# A helical minibinder against a DUF3277 domain

## The target and its site

The target is a DUF3277 domain-containing protein from Bacillales, and the chain used here may be just one domain of it. DUF marks a domain of unknown function. The binder is a small helical protein that meets the target mostly through helices 1, 3 and 4. All structures and outcomes below are computed; nothing has been measured.

Target sequence: MFHTYDASNVSVTINDVILTGFSEDMLEYEKDEDSWTTKVGSQGDVVRSKINNSLATLTVTLLATSPQVPMLEALAQSGEDAKVFVSVSGPVNETITADQAFVKKPATRTYNNEVADRVYELQLVNPTLTSSL

Starting binder sequence: SFKIEKILDKLYEMNDKEEFNKEFLELLLEFADEALQSEDLEEIRDYQAIFARFRSNFIDYNKEEGLYDKEDEEKLDAIKEKFKEKIRELNQ

The two are predicted to dock like this:
Amino acid sequence: MFHTYDASNVSVTINDVILTGFSEDMLEYEKDEDSWTTKVGSQGDVVRSKINNSLATLTVTLLATSPQVPMLEALAQSGEDAKVFVSVSGPVNETITADQAFVKKPATRTYNNEVADRVYELQLVNPTLTSSL
Amino acid sequence: SFKIEKILDKLYEMNDKEEFNKEFLELLLEFADEALQSEDLEEIRDYQAIFARFRSNFIDYNKEEGLYDKEDEEKLDAIKEKFKEKIRELNQ
Repeated sequence: MFHTYDASNVSVTINDVILTGFSEDMLEYEKDEDSWTTKVGSQGDVVRSKINNSLATLTVTLLATSPQVPMLEALAQSGEDAKVFVSVSGPVNETITADQAFVKKPATRTYNNEVADRVYELQLVNPTLTSSL
Repeated sequence: SFKIEKILDKLYEMNDKEEFNKEFLELLLEFADEALQSEDLEEIRDYQAIFARFRSNFIDYNKEEGLYDKEDEEKLDAIKEKFKEKIRELNQ
């Protein structure tokens, strides 16, 4: 038996504002790979874990008509940081939090026969991911 | 980037908490000074995130190890504002 997620099980807030109007591809989280952390360094891992946290990318895909598009565009324009909270309930329950995140750029505009979804990449600073069944 | 590698290489060599903290701050300030010279918006956004990461790690480390200094945080907060100003300038 297969289990799936749907939009009613996903909650994303940015600066305490709930995002609505998600597209089908809703949400993607990926830990960023630093080029300098991939270099061979036998003794460096302990030091890095004490003073470095990670960067991660949270990709949010909204319908162009989402009420929160202007907020995300403004964050991209201003360089202001934002607080991010993600809660997903379903086959696996997960939370993602970051006290500091940046919208990396305004969404790409594609002008064709359809209104393209608005894709925002948020750079999360020192995010915390938790998972449970 | 070479700037991030310099920070890491330097930090790997240190065992003294106070020496580490002083060098970390100095390297972070040097990184920011060089980074803010960029006129490429995409680079500035990347550097802003890298700076924010290291600023957060520095402040957390300072508080955990009893080395917190409000003046250091104020210096880093001023730089945080400079990154925002730079982004707004390049968007105009």

The site has a nonpolar centre on target strands, with Leu55, Phe102 and Val125 beside the polar Gln100 and Gln123. Trp36 lies in a loop to one side. On the other, a short helical stretch, Ala76 to Ser78, leads into a loop carrying the acidic Glu80 and Asp81. Lys104, Lys105 and Pro106 form a further, basic loop. A binder here has to satisfy grease, exposed backbone and both signs of charge.

## Helix 3 beside Ala76 and Lys104

The first variant is Arg45Glu + Ala52Gly, both on binder helix 3. In the starting design, Arg45's side chain hydrogen-bonds to the backbone of target Ala76 and Lys104 and packs against Lys104, while Ala52 packs on Phe102. The pair is predicted to be strongly damaging, and the working design stays as it was. The model gives no trustworthy placement, so new contacts cannot be read. Glu is shorter than Arg and reverses its charge, so it probably cannot replace those hydrogen bonds, though Ala52Gly may share the blame.

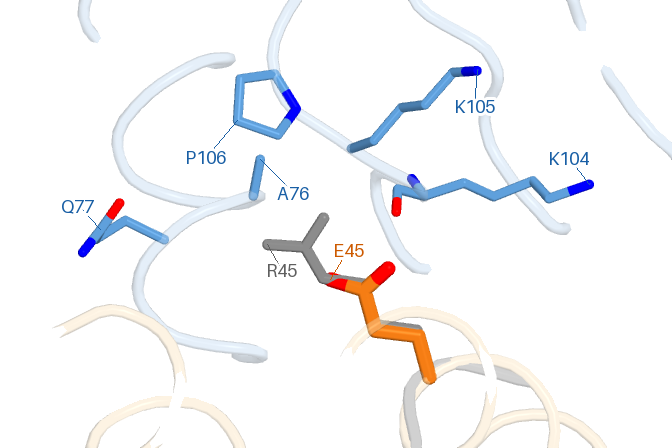
Close-up of Arg45Glu, old side chain gray and new one orange, with target residues including Ala76, Lys104 and Pro106 in blue. Here and below, any dashes link polar atoms that lie close in one sampled model; some don't hold up in repeat predictions, and the text doesn't count them.

## Helix 1 beside Trp36 and Arg48

Leu11Val + Tyr12Arg + Arg45Lys comes next. Leu11 has no steady target contact, Tyr12 hydrogen-bonds to and packs on target Arg48, and Arg45 holds the contacts just described. Predicted affinity is far lower, and the variant is dropped. Again the binding mode is too uncertain to interpret. One plausible problem is Arg12, which would bring a second positive charge towards target Arg48, but the three substitutions are not separated.

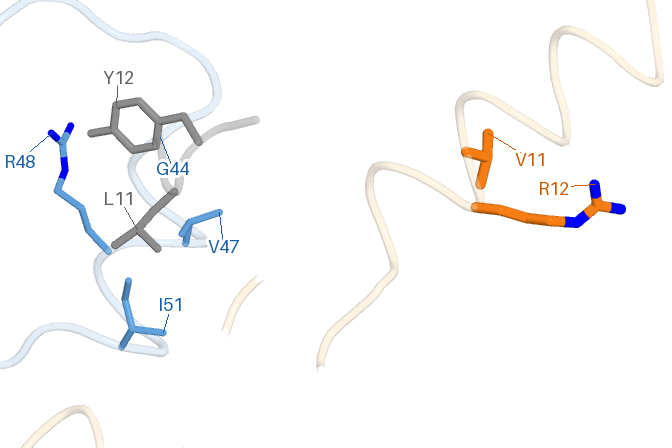
Close-up of Tyr12Arg and Leu11Val, with target residues Gly44, Val47, Arg48 and Ile51.

Glu5Tyr + Leu8Ala changes the same helix. Glu5 only grazes target Trp36 and Lys39; Leu8 packs squarely on Trp36. This variant is expected to be a stronger binder, by a plain margin, and becomes the working design. Tyr5 still makes only light contact with Trp36, and Ala8 keeps its packing there. Ile7 now joins on Trp36, Leu11 reaches Val47, and Ala49 meets Leu55. The smaller Ala8 may make room for these neighbours, though Glu5Tyr could also contribute.

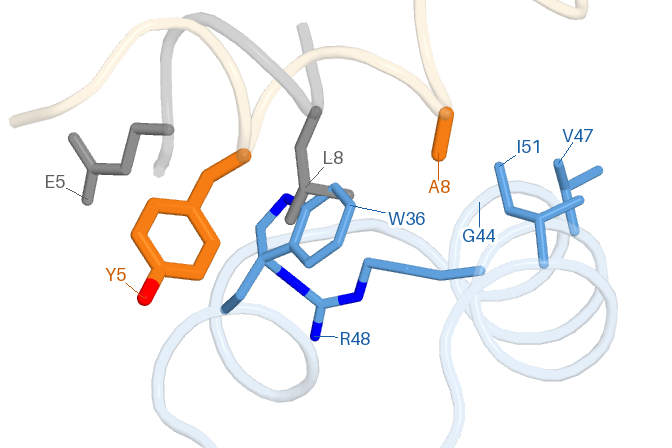
Close-up of Leu8Ala and Glu5Tyr, with target residues including Trp36, Val47 and Arg48.

## Helices 3 and 4 around the acidic loop

Arg45Gln + Ile87Val touches two helices. Arg45 still bonds to the backbone of Ala76 and Lys104, and Ile87, on helix 4, packs on target Gly79. The predicted effect is strongly negative, so the working design is unchanged. No reliable contacts emerge. Gln is shorter than Arg and uncharged, and Val is smaller than Ile, so either change might loosen the fit.

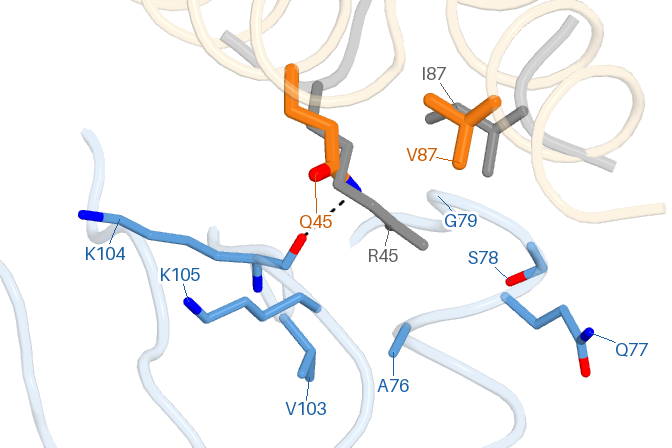
Close-up of Arg45Gln and Ile87Val, with target residues including Ala76, Gly79 and Lys104.

The same two substitutions return with a third: Arg45Gln + Gln48Arg + Ile87Val. Gln48's side chain bonds to the backbone of Gly79 and packs on Phe102. This time the variant is predicted to strengthen binding by a large margin, and it is carried forward. Arg48 keeps both of Gln48's contacts and adds a salt bridge with target Asp81. Gln45 packs on Phe102 and Lys104 and bonds to the Lys104 backbone, while Val87 stays on Gly79. Elsewhere, Arg53 packs on target Asn53, Tyr61 on Lys50, and Asn91's side chain bonds to the Ala76 backbone; Ala52 leaves Phe102. Only Gln48Arg separates this variant from the previous one, so it accounts for the reversal in this setting, probably through its charge opposite Asp81.

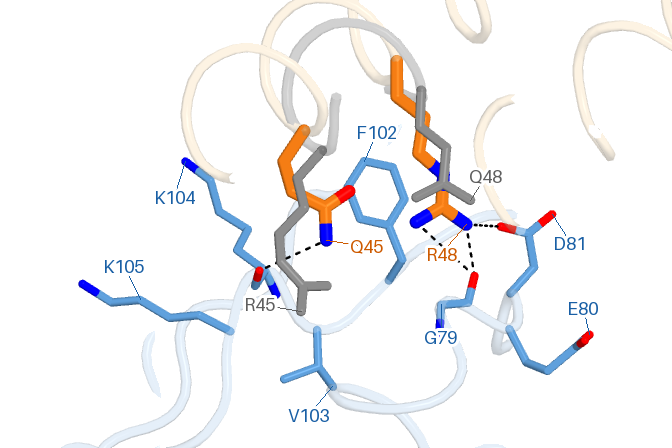
Close-up of Arg45Gln and Gln48Arg, with target residues including Gly79, Asp81, Phe102 and Lys104.

Ala8Leu + Lys84Asn + Arg88Lys follows. Ala8 now has no steady target contact. Lys84 and Arg88, both on helix 4, form salt bridges with Glu80, and Arg88 also packs on Ser78 and bonds to its backbone through its side chain. The combination is predicted to be severely damaging and is set aside. The model does not settle on a clear interface. Neutral Asn84 cannot pair with Glu80 as Lys84 does, which may be part of the loss, but no single substitution can be held responsible.

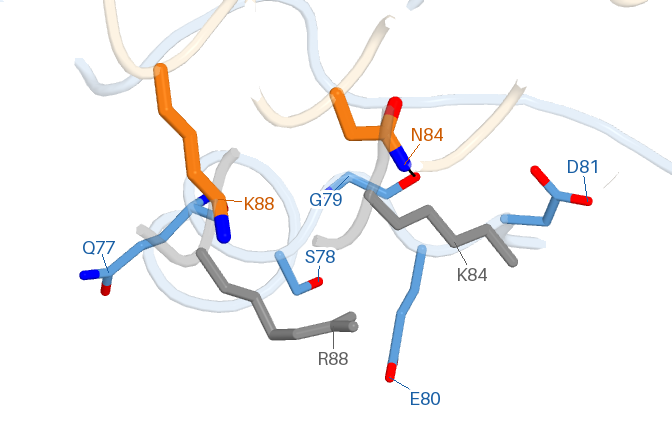
Close-up of Lys84Asn and Arg88Lys, with target residues including Ser78, Glu80 and Asp81.

Arg48Lys + Asn57Trp is a variant of helix 3. Arg48 contributes the Gly79 backbone bond, the Asp81 salt bridge and the Phe102 packing; Asn57 lightly brushes target Lys50, Ile51, Asn52 and Asn126. Predicted affinity drops sharply, and the working design stands. With no dependable placement, the cause stays open. Trp57 is much bulkier than Asn and may not fit, yet Lys48, which keeps the charge, cannot be cleared either.

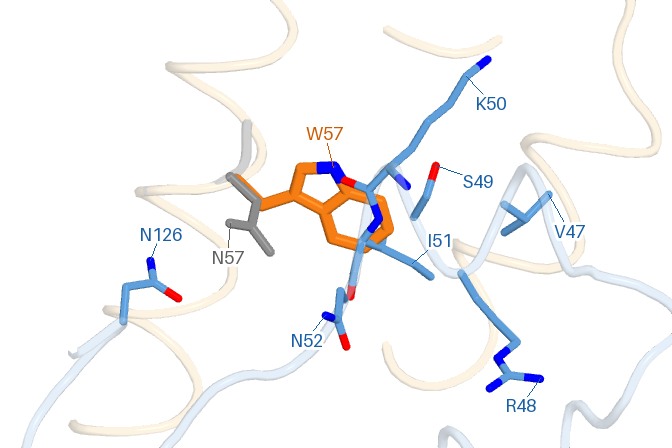
Close-up of Asn57Trp, with target residues including Lys50, Ile51, Asn52 and Asn126.

## The middle of helix 3 and its neighbours

In Leu41Ser + Arg53Met, Leu41 begins with a glancing touch on target Lys104 and Lys105, and Arg53 packs on target Asn53 and Leu55. The pair is predicted to be tolerated, with no real change, so it is not adopted. Met53 covers the same two residues, while Ser41 touches nothing steadily. Ala49 gains Phe102, but Val87 loses Gly79 and Asn91 loses Gln77. Met is long and flexible, as Arg is, which may be why it substitutes so evenly.

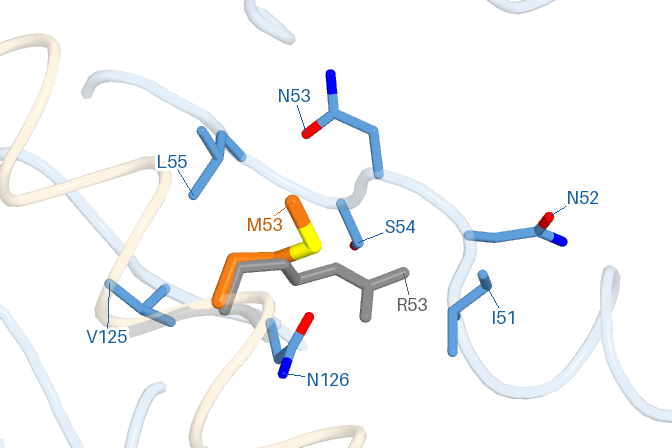
Close-up of Arg53Met, with target residues including Asn53, Ser54, Leu55 and Val125.

Leu11Ile + Asp46Ser pairs helix 1 with helix 3. Leu11 packs on Val47, and Asp46 merely grazes Lys104. Here too the predicted effect is neutral, and the working design is kept. Ile11 stays on Val47 and also reaches target Arg48; Ser46 loses its faint contact. Ile and Leu are similar in size and equally nonpolar, which fits the flat result.

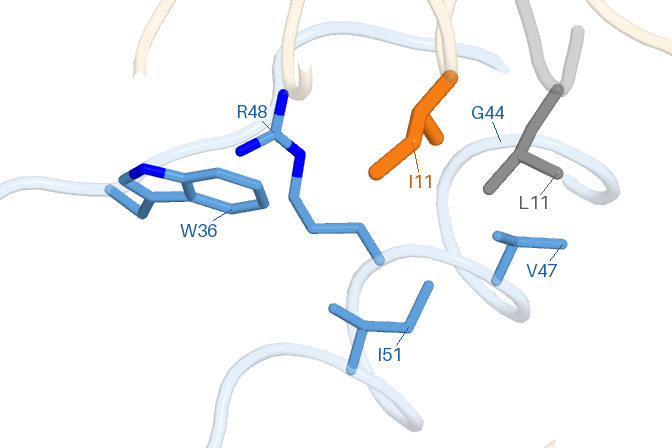
Close-up of Leu11Ile, with target residues including Trp36, Val47 and Arg48.

Arg53Phe + Lys80Pro returns to position 53 and adds one on helix 4. Arg53 packs on target Asn53 and Leu55, and Lys80 makes a salt bridge with Asp81. The variant is predicted to be advantageous, plainly though not dramatically, and becomes the working design. The binder settles a little differently: Phe53 packs on target Ser54, Pro80 has no steady contact, and Asn91 gains Pro106. Leu11, Phe54 and Tyr61 lose their packing on Val47, Trp36 and Lys50. These contacts do not readily explain a gain, and the two substitutions are not separated.

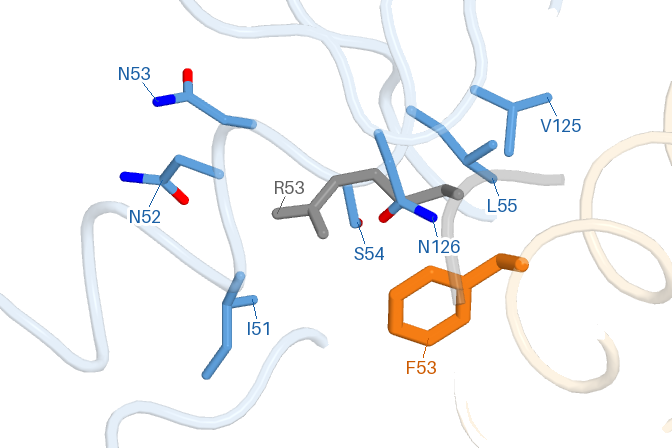
Close-up of Arg53Phe, with target residues including Asn53, Ser54, Leu55 and Val125.

## Helix 4 at Glu80, with helices 1 and 3

Leu41Lys + Ile50Trp + Lys84Ser is the next variant. Leu41 grazes Lys104 and Lys105, Ile50 lightly touches Leu55, and Lys84 holds its salt bridge with Glu80. Binding is predicted to weaken greatly, and the working design stays. Trp50 does pack on target Trp36, and Ser84's side chain bonds to the Gly79 backbone, but Lys41 finds no steady partner. Asn91 leaves Pro106 and bonds to the Gln77 backbone. Losing the charge pair at Glu80 is a likely cost, though Trp50's bulk may matter too.

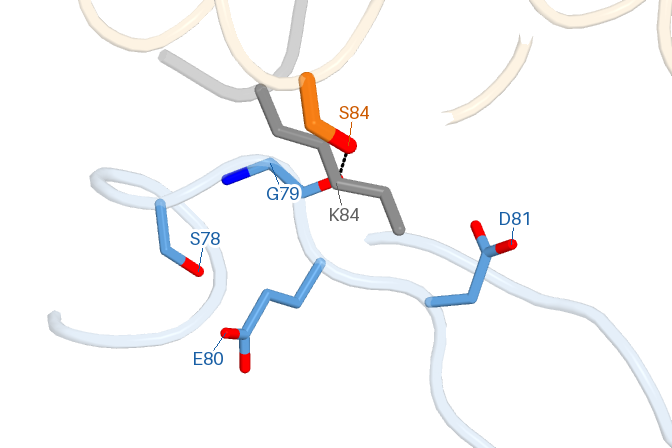
Close-up of Lys84Ser, with target residues Ser78, Gly79, Glu80 and Asp81.

In Ile4Leu + Tyr5His + Lys84Glu, the two helix 1 residues start without steady target contacts, and Lys84 again pairs with Glu80. This is expected to be a far weaker binder and is not kept. Leu4 and the binder's Tyr47 now pack on Trp36, and His5 packs on Val40. Glu84 sits against Gly79, close to the like-charged Asp81. Repulsion there is a reasonable explanation, since the new helix 1 contacts evidently do not compensate.

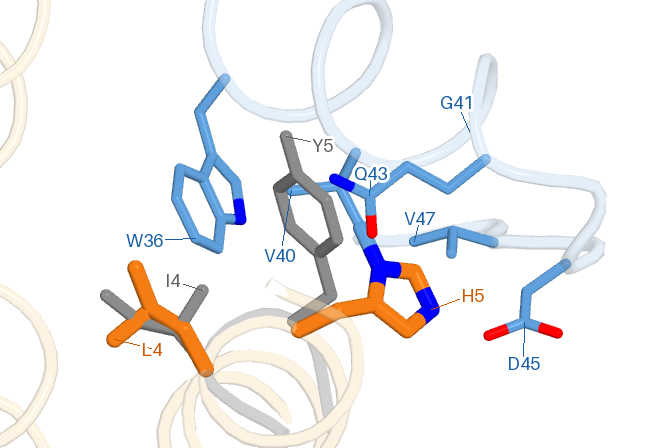
Close-up of Tyr5His and Ile4Leu, with target residues including Trp36, Val40 and Val47.

## The face of helix 3 on Leu55 and Gln123

Ala49Val + Ile50Thr changes adjacent residues. Ala49 packs on target Leu55 and Gln123, and Ile50 just touches Leu55. The predicted effect is heavily negative, leaving the working design in place. Val49 keeps both partners and adds Phe102, but Thr50 has no steady contact. The binder shifts, and Ala52 and Phe53 lose Val125 and Ser54. The larger Val49 may push neighbours out of place, although Ile50Thr could also be at fault.

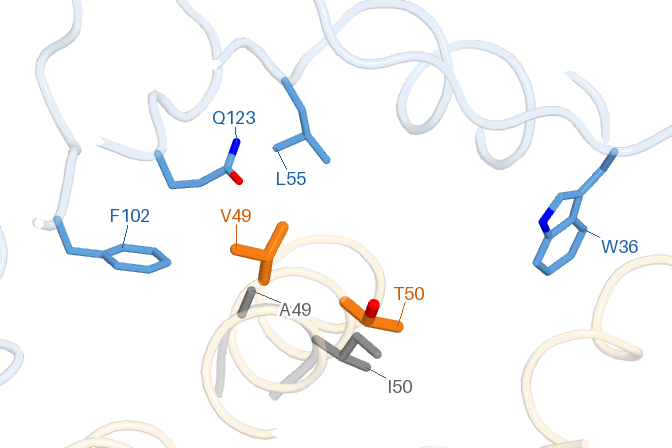
Close-up of Ala49Val and Ile50Thr, with target residues Trp36, Leu55, Phe102 and Gln123.

## The end of helix 4 on Ala76, Gln77 and Pro106

Ala8Phe + Asn91His joins the two outer helices. Ala8 has no steady contact; Asn91's side chain bonds to the Ala76 backbone and packs on Gln77 and Pro106. Predicted affinity is clearly lower, and the variant is passed over. Phe8 packs on Trp36 and Val40, and the shifted binder puts Phe53 on Trp36, Ile51 and Leu55. His91 packs on Ala76, Gln77 and Pro106 but makes no hydrogen bond. That missing bond may outweigh the added packing.

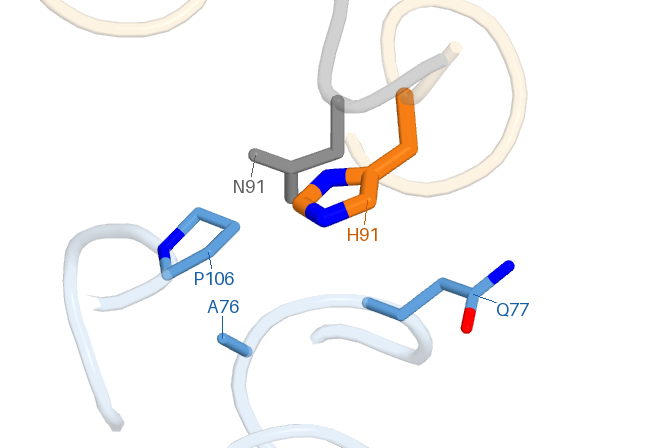
Close-up of Asn91His, with target residues Ala76, Gln77 and Pro106.

Asp9Lys + Ala49Ser + Asn91Tyr also alters position 91. Asp9 only brushes Trp36, Ala49 packs on Leu55 and Gln123, and Asn91 has the contacts just given. The combination is predicted to be highly damaging, and the working design holds. Lys9 packs on Val40. Ser49 hydrogen-bonds to Gln123 but gives up Leu55, and Tyr91 packs on the same stretch without a hydrogen bond. The binder moves, with Phe53 on Leu55 and Ser56 and Asn57 bonding to target Asn53. Losing Asn91's bond is again a likely contributor, not a proven one.

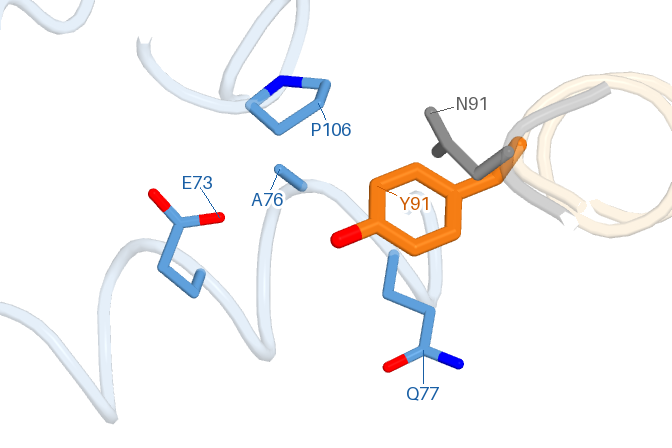
Close-up of Asn91Tyr, with target residues Glu73, Ala76, Gln77 and Pro106.

Arg88Tyr + Asn91Leu alters two helix 4 residues. Arg88 packs on Ser78 and its side chain bonds to that residue's backbone; Asn91 does the same job at Ala76. The pair is predicted to weaken binding, by a plain margin, and is not carried forward. Tyr88 moves to Gln77, and Leu91 keeps Gln77 and Pro106. Tyr12 reaches Ile51, Phe53 reaches target Asn53, and Lys84 reaches Gly79. Both backbone hydrogen bonds are gone, and Leu's side chain cannot form one, which probably explains part of the loss.

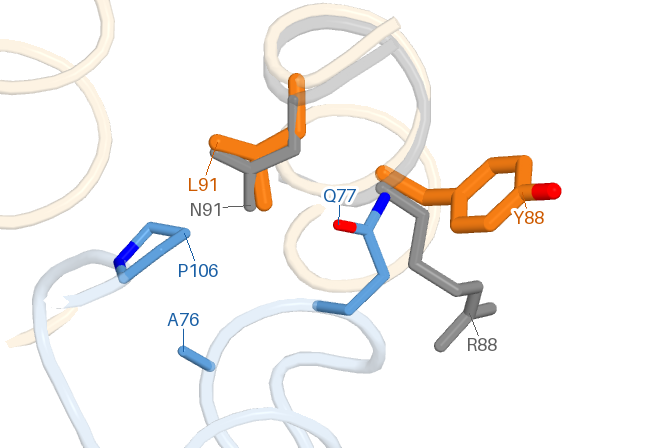
Close-up of Asn91Leu and Arg88Tyr, with target residues Ala76, Gln77 and Pro106.

The best design overall is therefore the one reached with Arg53Phe + Lys80Pro. It is expected to be a far stronger binder than the starting design.

Final binder sequence: SFKIYKIADKLYEMNDKEEFNKEFLELLLEFADEALQSEDLEEIQDYRAIFAFFRSNFIDYNKEEGLYDKEDEEKLDAIPEKFKEKVRELNQ

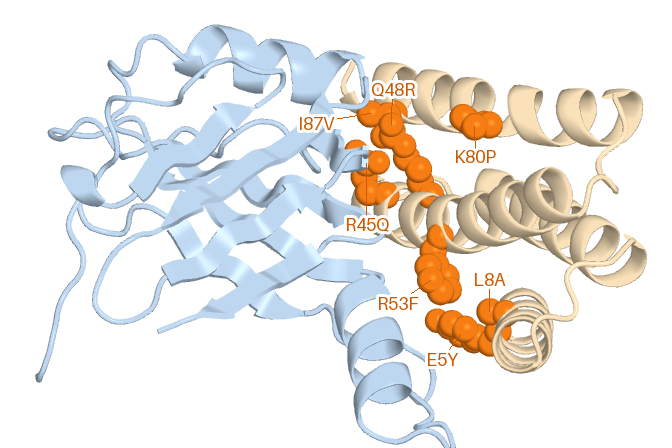
The whole final complex, target pale blue and binder pale orange, with side chains that differ from the start shown as orange spheres.

## What this target wants from a binder

The predictions favor a polar, charge-matched rim around a closely packed helix 3. Position 48 has the clearest case: Arg reaches Asp81, the Gly79 backbone and Phe102, and adding it turns a failing pair of substitutions into a strong gain. Gln at 45 works alongside it, bonding to the Lys104 backbone, but is predicted to fail without it.

On helix 4, position 84 favors a positive side chain facing Glu80. Asn, Ser and Glu all appear in much weaker variants, though always with other changes. Position 88 seems to want Arg, and position 91 a small polar side chain such as Asn that can bond to the Ala76 backbone. His, Tyr and Leu at 91 keep packing but lose that bond, and every variant carrying them is predicted to be weaker.

Position 49 favors small, nonpolar Ala against Leu55 and Gln123; Val and Ser both come with large losses, in mixed company. Ala also looks the safer choice at 8, where Leu and Phe appear only in weaker variants. Position 53 is more forgiving: Met is neutral, and Phe is part of a gain shared with Lys80Pro.

What to avoid, then, is negative charge near Glu80 and Asp81, added bulk on the close face of helix 3, and trading a backbone hydrogen bond for more packing. Extra contacts on Trp36 or Val40 did not rescue variants that lost those features.